What a pterin synthase asks of a small helical binder

The target is 6-carboxy-5,6,7,8-tetrahydropterin synthase from Myxococcia.

Target sequence: MYAIEIGHNIEMAHRLSSPSSPEKCVSIHGHSWWVTVRIASPALDEEGMLIEFGRFKRAWRGWLDDHLDHHLVLRRGDPIADAIVSVQPDARIFLVDGNPTTELLARLLFRQAEATLADLEPAVAARVVHVHLRETLVNAASWDGGGEAH
Starting binder sequence: SLREVMKELLEMLESGNSDMSEVGNMFIEIVLEAVEEGANSEEIRELFRLLWDYIFSGDEDVKEEIIEVLRRLQ

The two are predicted to dock like this:
Amino acid sequence: MYAIEIGHNIEMAHRLSSPSSPEKCVSIHGHSWWVTVRIASPALDEEGMLIEFGRFKRAWRGWLDDHLDHHLVLRRGDPIADAIVSVQPDARIFLVDGNPTTELLARLLFRQAEATLADLEPAVAARVVHVHLRETLVNAASWDGGGEAH
Amino acid sequence: SLREVMKELLEMLESGNSDMSEVGNMFIEIVLEAVEEGANSEEIRELFRLLWDYIFSGDEDVKEEIIEVLRRLQ
Repeated sequence: MYAIEIGHNIEMAHRLSSPSSPEKCVSIHGHSWWVTVRIASPALDEEGMLIEFGRFKRAWRGWLDDHLDHHLVLRRGDPIADAIVSVQPDARIFLVDGNPTTELLARLLFRQAEATLADLEPAVAARVVHVHLRETLVNAASWDGGGEAH
Repeated sequence: SLREVMKELLEMLESGNSDMSEVGNMFIEIVLEAVEEGANSEEIRELFRLLWDYIFSGDEDVKEEIIEVLRRLQ
């Protein structure tokens, strides 16, 4: 298997729910996140590439910029979303199904990288095989697609 | 109250010991108090825009602008 890795920075905030402490508000906190996508293929194209880096990087960065960079990520139904929009209609909020933990965000980024790759129609059987999402110097999460899609 | 939460935020920022998680908590509290009191002045909106920017950037220049706005609102 040939593989490439592509890294990118996201300035993103998120808010986590805490079922064990429902009376305390879990904070909004922003980080400088680093996402690494690994794409693999058993073969290379005629130019010796899995996919042209520039095409993937432009499409990938475009989606990240439009949906996550400088966005607050909240679970769908978080009541703070409506309150924020009521005082700041320009607020950039991205809603997800489930608690926006680093683990869930790693899976979300894996699925979006898959969609981005598929839209480029690569000449070879290239697949996203791993996403690593670094939240801080010491905290990160990864997802490899669950192991059933070969 | 909104006034009390803004005073707490100002004290936290001036202390130099601000934790970005605490800033995020204070942002939520200020949003909720502003909604409840119907506060919608231009300076309150400026405060929200600056806090939003600060949450993403941690930029010390933005922090200083927040402090100036909060001092005017005291």

Structures and binding effects alike are computed here, judged by a model's own scoring of the interface, and nothing has been measured.

Take three swaps made together as the first step: F27Y, W52F and E64R. On the binder's helix 2, F27 rests against the target's I28 and I84. On helix 3, W52 covers L72, A91 and R92 of the target. E64, on helix 4, touches nothing lasting. How do these swaps affect the bound state?

Prediction: the bound state is stabilised, by a clear margin, and all three swaps enter the reference. Y27 keeps both of its neighbours, F52 keeps L72 and R92 but gives up A91, and R64 still has no partner. The contacts do not explain the gain, and the three swaps cannot be told apart.

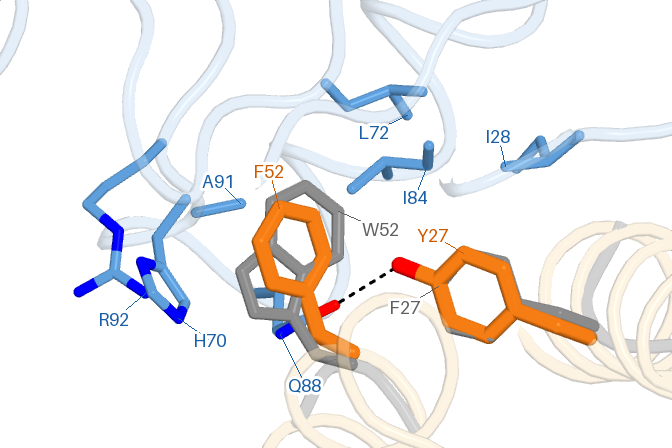
Binder swaps F27Y and W52F, with old side chains in gray, new ones in orange and target residues in blue, including I28, I84, L72 and R92. The close-ups each come from a single predicted structure, whose polar contacts are dashed; the text follows the consensus of the predictions, so the two can differ.

Next, V35A, R49E and F56Y go in together. V35 on helix 2 sits against the target's A83. On helix 3, R49 only grazes Q88 and D90, while F56 lies over M12, A13, H70 and H71. What consequence does this have for binding?

Prediction: binding becomes much weaker, and the reference stands. A35 still meets A83, and Y56 adds E11 and a side-chain hydrogen bond to the backbone of H71. But E49 now sits near D90, and the binder's L32 loses I80. Two negative charges close together probably hurt, though the trio hides each swap's share.

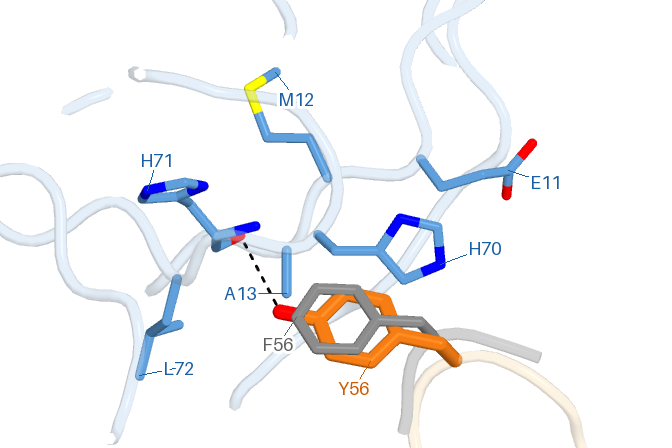
Binder swap F56Y beside target residues E11, M12, A13, H70 and H71.

Now try Y27F, F48L and F56Y. Y27 touches the target's I28 and I84; F48, on helix 3, touches V87 and Q88; F56 covers M12, A13, H70 and H71. In which direction do the three push binding?

Prediction: nowhere much; binding stays about level, and the reference is kept. F27 holds its contacts, L48 keeps only V87, and the side chain of Y56 gains hydrogen bonds to the backbone of H70 and H71. Elsewhere, R45 gains contact with Q88 while F52 loses R92. Gains and losses may simply offset one another.

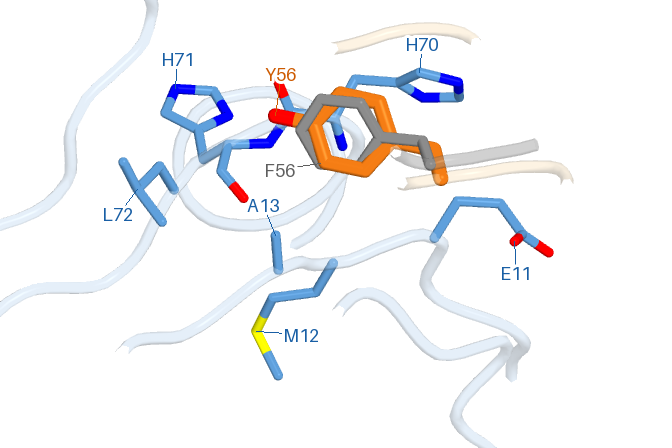
Binder swap F56Y beside target residues M12, A13, H70 and H71.

A single swap follows: L32F. L32 lies on helix 2, against the target's I80. What does a larger, aromatic side chain do to the bound state here?

Prediction: the bound state is essentially unaltered, so L32 remains in the reference. F32 reaches P79, I80 and A83, yet the binder's V31 loses V87. The added greasy contact is perhaps cancelled by that loss next door.

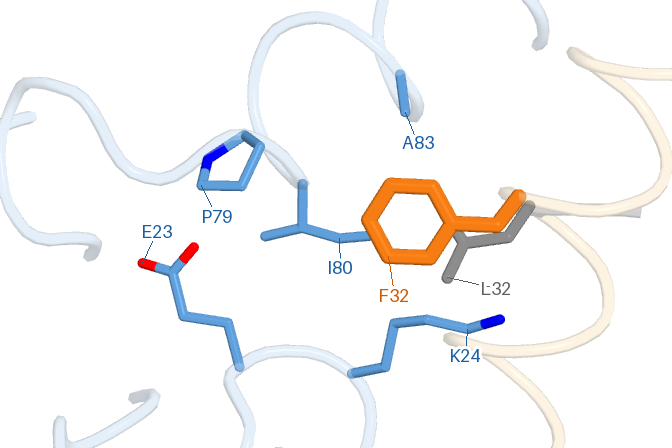
Binder swap L32F beside target residues P79, I80 and A83.

Consider N25D, also on helix 2. N25 hydrogen-bonds to the target's S27 and rests against it. What consequence does a negative charge have for binding?

Prediction: none to speak of; binding is about unchanged, and N25 stays in the reference. D25 keeps the hydrogen bond but not the snug packing, and the bond from S21's backbone to S27 disappears. Both side chains are polar and can hydrogen-bond, which may be why the swap is tolerated.

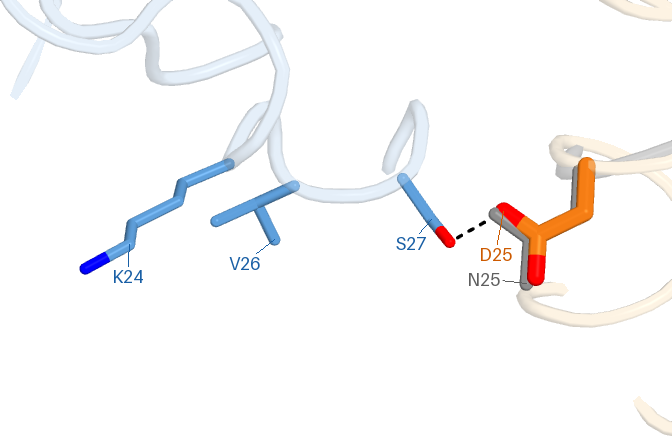
Binder swap N25D beside target residues K24, V26 and S27.

Return to position 56 with F56W alone. The phenyl ring of F56 covers the target's M12, A13, H70 and H71. In which direction does a still larger ring push binding?

Prediction: downward, plainly, and F56 is retained. W56 keeps M12, A13 and H70 but loses H71. The likely reason is size: the bulkier indole seems to fit this spot less well.

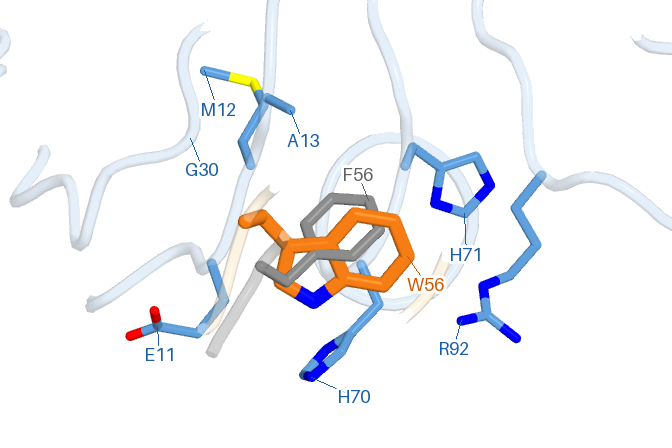
Binder swap F56W beside target residues M12, A13, H70 and H71.

What if the ring goes altogether? F56I replaces the same phenylalanine, with its contacts to M12, A13, H70 and H71 of the target, by a branched aliphatic residue. How does the bound state respond?

Prediction: the bound state is stabilised, clearly, and I56 joins the reference. I56 touches E11, H70 and H71, while M12 and A13 drop out, as does N25's packing against S27. Contact number does not explain the gain; a compact, greasy side chain may simply suit the space better than a large ring.

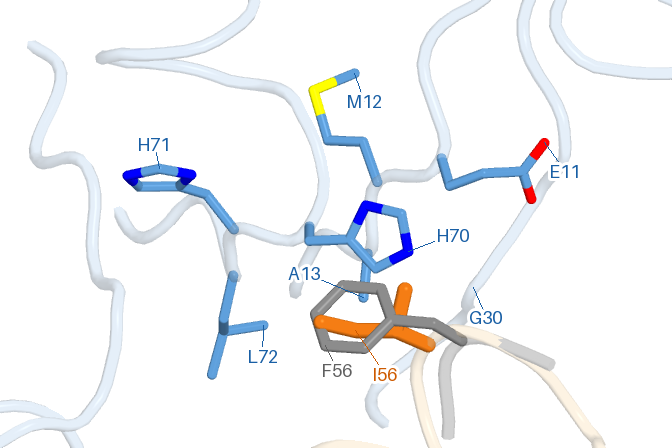
Binder swap F56I beside target residues E11, M12, A13, H70 and H71.

Three swaps come next: V31L, F48I and F52N. On helix 2, V31 meets the target's A83, I84 and V87. On helix 3, F48 meets V87 and Q88, and F52 covers L72, A91 and R92. What is the consequence for binding?

Prediction: binding becomes much weaker, and none of the three is kept. L31 holds all its contacts and I48 keeps V87, but N52 is left with only a marginal touch on L72. Y27 also loses I84, and L32 loses I80. Trading an aromatic ring for a small polar side chain at 52 is a likely contributor, not an isolated cause.

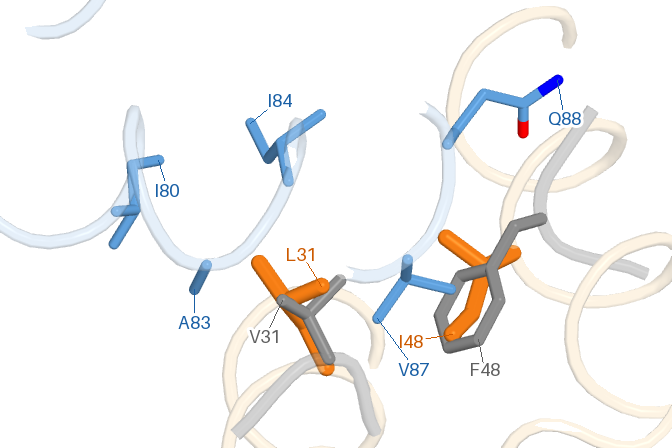
Binder swaps V31L and F48I beside target residues A83, I84, V87 and Q88.

Now L32R, R49A and I55K. L32 rests on the target's I80, R49 lies at the edge of Q88, and I55, on helix 3, sits against I28. In which direction do these push binding?

Prediction: sharply downward, and the reference is untouched. The model no longer places the complex with confidence, so the new contacts cannot be read. Two of the swaps put positive charge where greasy side chains met greasy partners, which is a plausible reason for the drop.

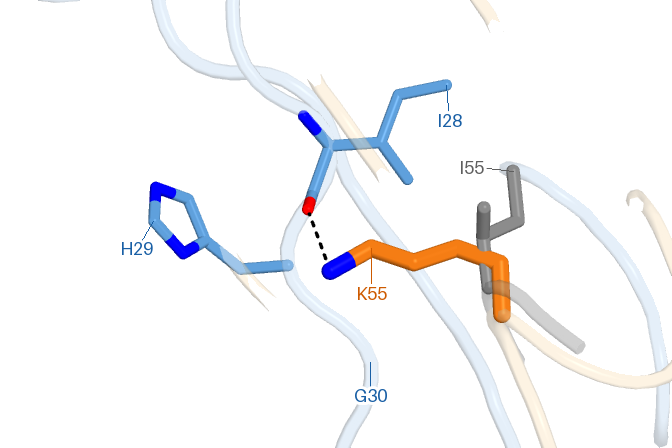
Binder swap I55K beside target residues I28, H29 and G30.

L32F returns, this time with A34N and F52M. L32 touches the target's I80, A34 hardly reaches V87, and F52 covers L72, A91 and R92. How do the three together affect the bound state?

Prediction: the bound state is destabilised, plainly, and the reference holds. F32 again spans P79, I80 and A83, and N34 is as marginal as A34 was. M52 keeps L72 but not A91 or R92. Since L32F alone made little difference, suspicion falls on the lost ring at 52, though A34N or the combination could also be at fault.

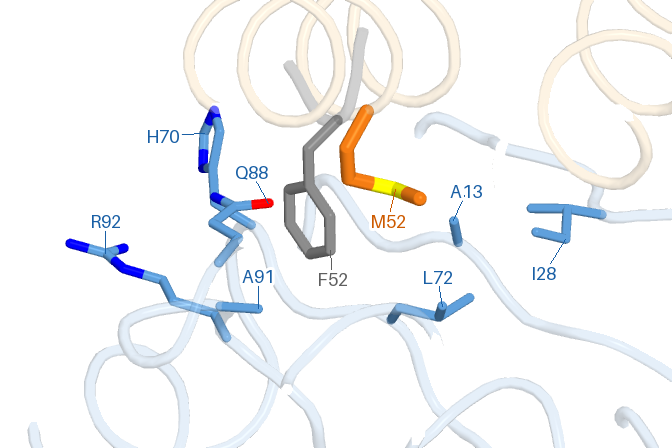
Binder swap F52M beside target residues L72, A91 and R92.

Next come Y27I, I28R and R49T. Y27 touches the target's I28 and I84. The binder's own I28, also on helix 2, touches the target's R15, I28 and I80. R49 is peripheral, near Q88. What consequence do these have for binding?

Prediction: binding becomes much weaker, and the swaps are dropped. I27 finds no lasting partner, and R28 keeps I80 but sits close to R15. T49 does gain a hydrogen bond to Q88. Repulsion between two positive charges, R28 and the target's R15, probably contributes, alongside the contacts lost at 27.

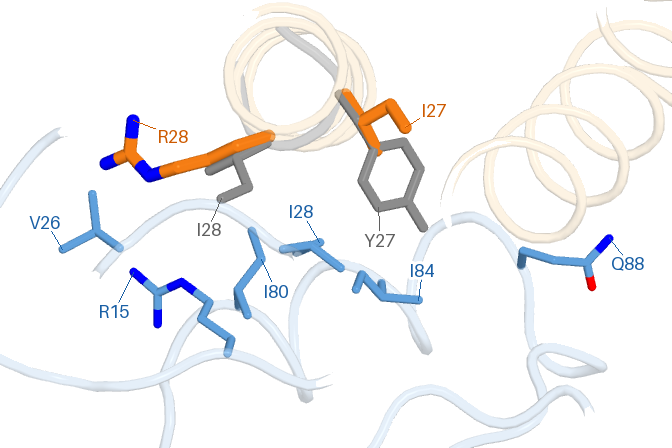
Binder swaps Y27I and I28R beside target residues R15, I28, I80 and I84.

Try N25E, V31F and F48Y. N25 hydrogen-bonds to the target's S27, V31 meets A83, I84 and V87, and F48 meets V87 and Q88. In which direction does the set push binding?

Prediction: strongly downward, and the reference stays. E25 holds S27 through its backbone and packs against it, F31 loses A83, and Y48 loses Q88. Y27 and L32 lose I84 and I80, while F52 shifts towards A13, I28 and H70. The extra bulk of F31 may disturb its neighbours, but the trio does not prove it.

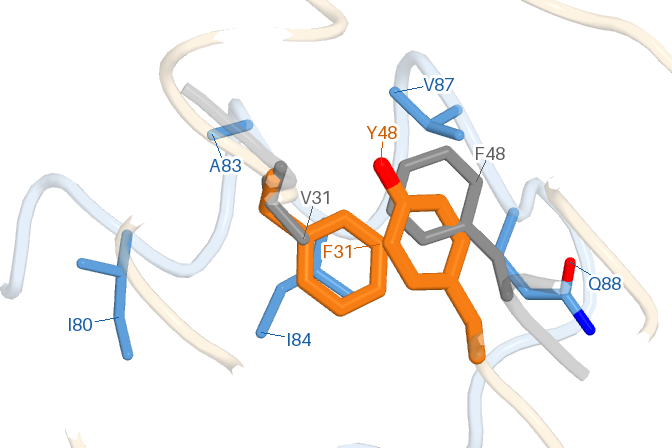
Binder swaps V31F and F48Y beside target residues A83, I84, V87 and Q88.

Now S21E, N25D and L51F. S21, on helix 2, makes a backbone hydrogen bond to the target's S27; N25 also hydrogen-bonds to S27; L51, on helix 3, has no lasting contact. How is the bound state affected?

Prediction: it is about unaltered, and the reference does not move. E21 and D25 keep their hydrogen bonds to S27, F51 still touches nothing lasting, and I56 picks up M12. The surviving polar contacts may explain the small effect, which agrees with N25D tried alone.

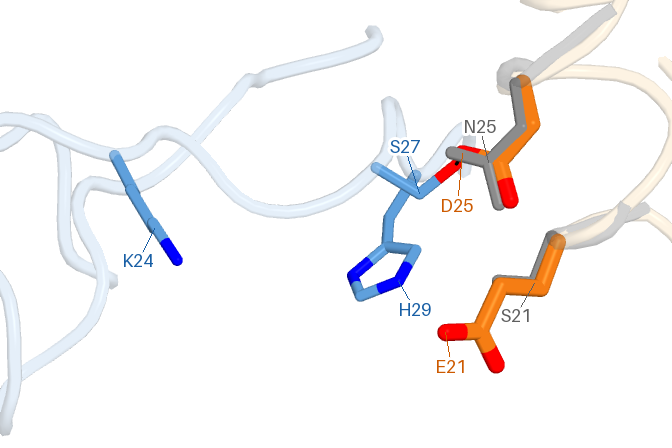
Binder swaps S21E and N25D beside target residues K24, S27 and H29.

Three aromatic residues arrive at once: S21Y, A34Y and I55F. S21 bonds to the target's S27 through its backbone, A34 is at the fringe of V87, and I55 rests on I28. What is the consequence for binding?

Prediction: binding becomes weaker, plainly, and the smaller residues remain. Y21 meets H29 but loses S27, Y34 packs against V87, and F55 meets A13 and I28, with a backbone-to-backbone hydrogen bond to G30. Meanwhile the binder's I28 loses R15, V35 loses A83 and F52 loses A91. Added bulk may have displaced established contacts.

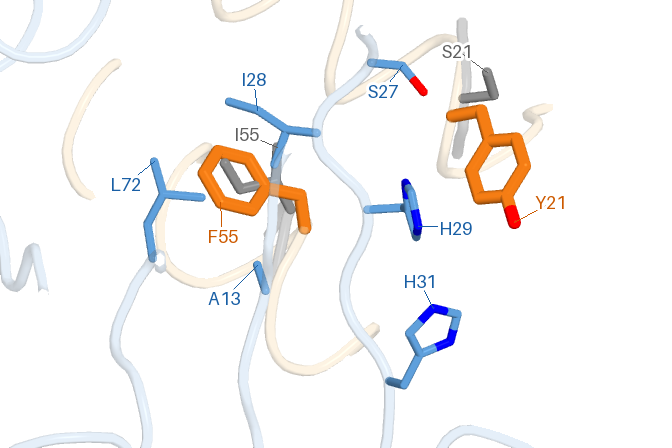
Binder swaps I55F and S21Y beside target residues A13, S27, I28 and H29.

Consider G24N, R45L and S57T. G24, on helix 2, skims the target's S27 and I28; R45, on helix 3, skims V87; S57, on the same helix, has no lasting contact. In which direction do they push binding?

Prediction: upward, clearly, and all three enter the reference. The side chain of N24 hydrogen-bonds to the backbone of I28 and packs against that residue, L45 packs against Q88, and T57 comes just within reach of H70. The unchanged R49 now forms a salt bridge with D90, though the binder's I28 loses R15 and I80. The new polar and charged pairings plausibly help, but no single swap can claim the gain.

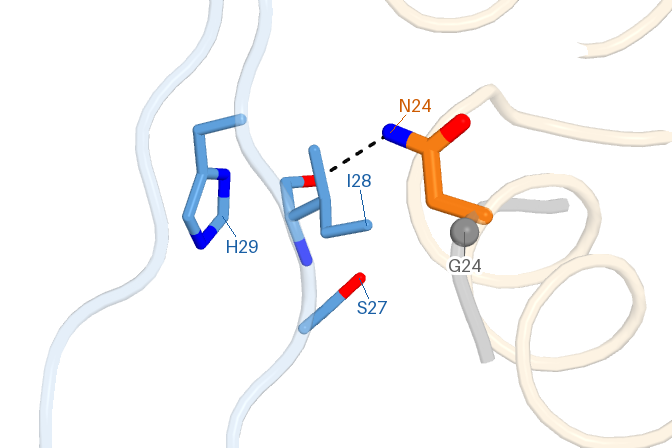
Binder swap G24N beside target residues S27, I28 and H29.

Next, Y27F, V31I and L32F. Y27 touches the target's I28 and I84, V31 touches A83, I84 and V87, and L32 touches I80. What happens to the bound state?

Prediction: it is strongly destabilised, and the reference is kept. F27 loses I84, I31 keeps all three contacts, and F32 adds A83 to I80. These modest changes do not explain so large a drop, and the responsible swap remains unknown.

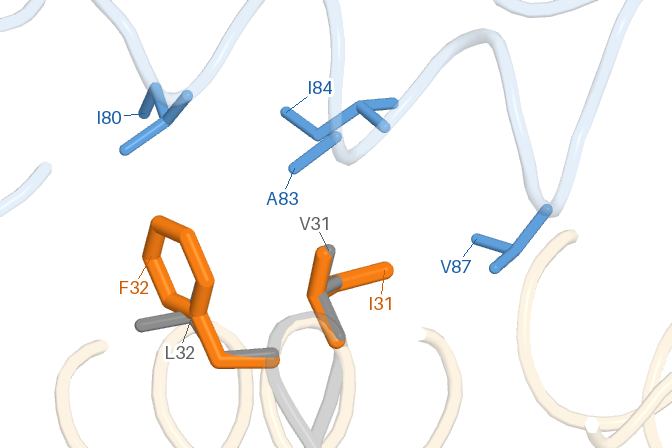
Binder swaps V31I and L32F beside target residues I80, A83, I84 and V87.

A gentler step is I55V, which shortens the helix 3 side chain resting on the target's I28. What consequence does it have for binding?

Prediction: almost none; binding is about unchanged, and I55 stays. V55 still packs against I28. Both side chains are branched and greasy, so the contact probably survives the trim.

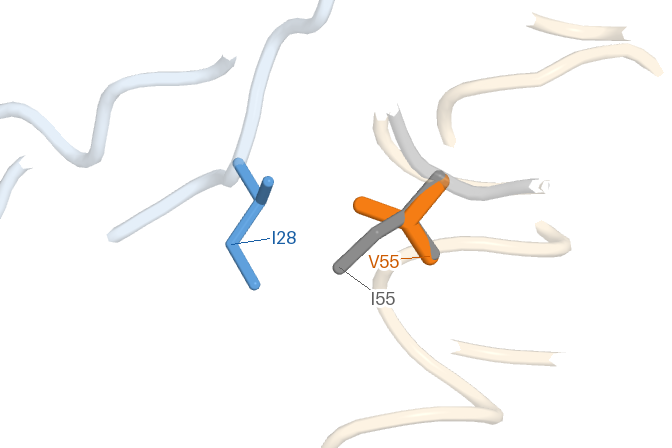
Binder swap I55V beside target residue I28.

Now S21T, V35I and R49L. S21 just reaches the target's S27, V35 packs against A83, and R49 packs against Q88 and forms a salt bridge with D90. In which direction do these push binding?

Prediction: far downward, and the reference is unchanged. T21 has no lasting contact, I35 adds V87 to A83, and L49 is left at the edge of Q88 without the salt bridge. V31, L32 and L45 also lose contacts, with I84, I80 and Q88 respectively. Losing the opposite-charge pairing with D90 likely matters, though V35I may share the blame.

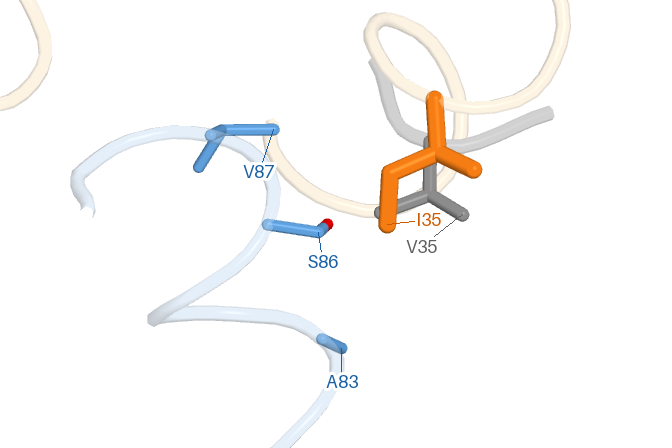
Binder swap V35I beside target residues A83, S86 and V87.

Last, S21G removes the side chain of S21, whose touch on the target's S27 is slight. How does the bound state respond?

Prediction: it is about unaltered, and S21 stays in the reference. G21 has no lasting contact with the target. So little was there to lose that a small effect seems reasonable.

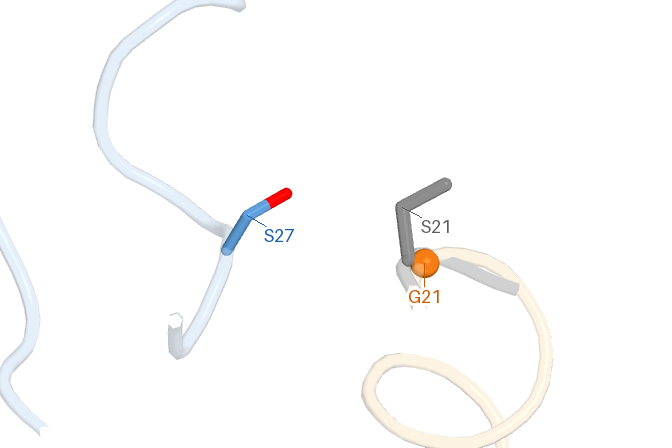
Binder swap S21G beside target residue S27.

The best design overall is therefore the reference set by G24N, R45L and S57T, which also carries F27Y, W52F, E64R and F56I. It is predicted to bind far better than the starting binder.

Final binder sequence: SLREVMKELLEMLESGNSDMSEVNNMYIEIVLEAVEEGANSEEILELFRLLFDYIITGDEDVKREIIEVLRRLQ

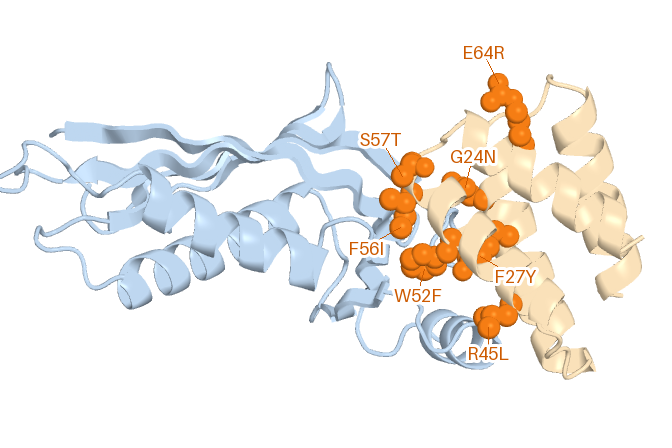
The whole final complex, with the target in pale blue, the binder in pale orange and the side chains that differ from the start as orange spheres.

What, then, does this target want from a binder? The predictions favor two helices that share the work. On helix 2, Y27, V31, L32 and V35 lay greasy or aromatic surface along the target's I28, I80, A83, I84 and V87. Every set that altered V31 fared far worse, even when its contacts survived, so valine is the safer choice, though no swap there was tested alone. L32 tolerates phenylalanine by itself; arginine appeared only in a set that failed badly.

At the start of that helix, polar side chains suit the target's S27 and I28. N24 arrived with a gain it shares with two other swaps, and N25 can become aspartate at little cost. S21 is forgiving of glycine.

On helix 3, position 56 gives the clearest lesson: isoleucine is favored over phenylalanine, and tryptophan is worse still. Position 55 wants a modest aliphatic residue, isoleucine or valine, against I28. Position 52 seems to want an aromatic ring near L72, A91 and R92, since the sets with asparagine or methionine lost ground. R49 is best left positive, facing D90; every set that replaced it fell far behind, though always in company.

What to avoid follows from the same chemistry: negative charge near D90, positive charge near R15 or in the greasy patches, and extra bulk where a compact side chain already fits. Apart from the single swaps, these remain inferences from sets, and all of them are predictions awaiting experiment.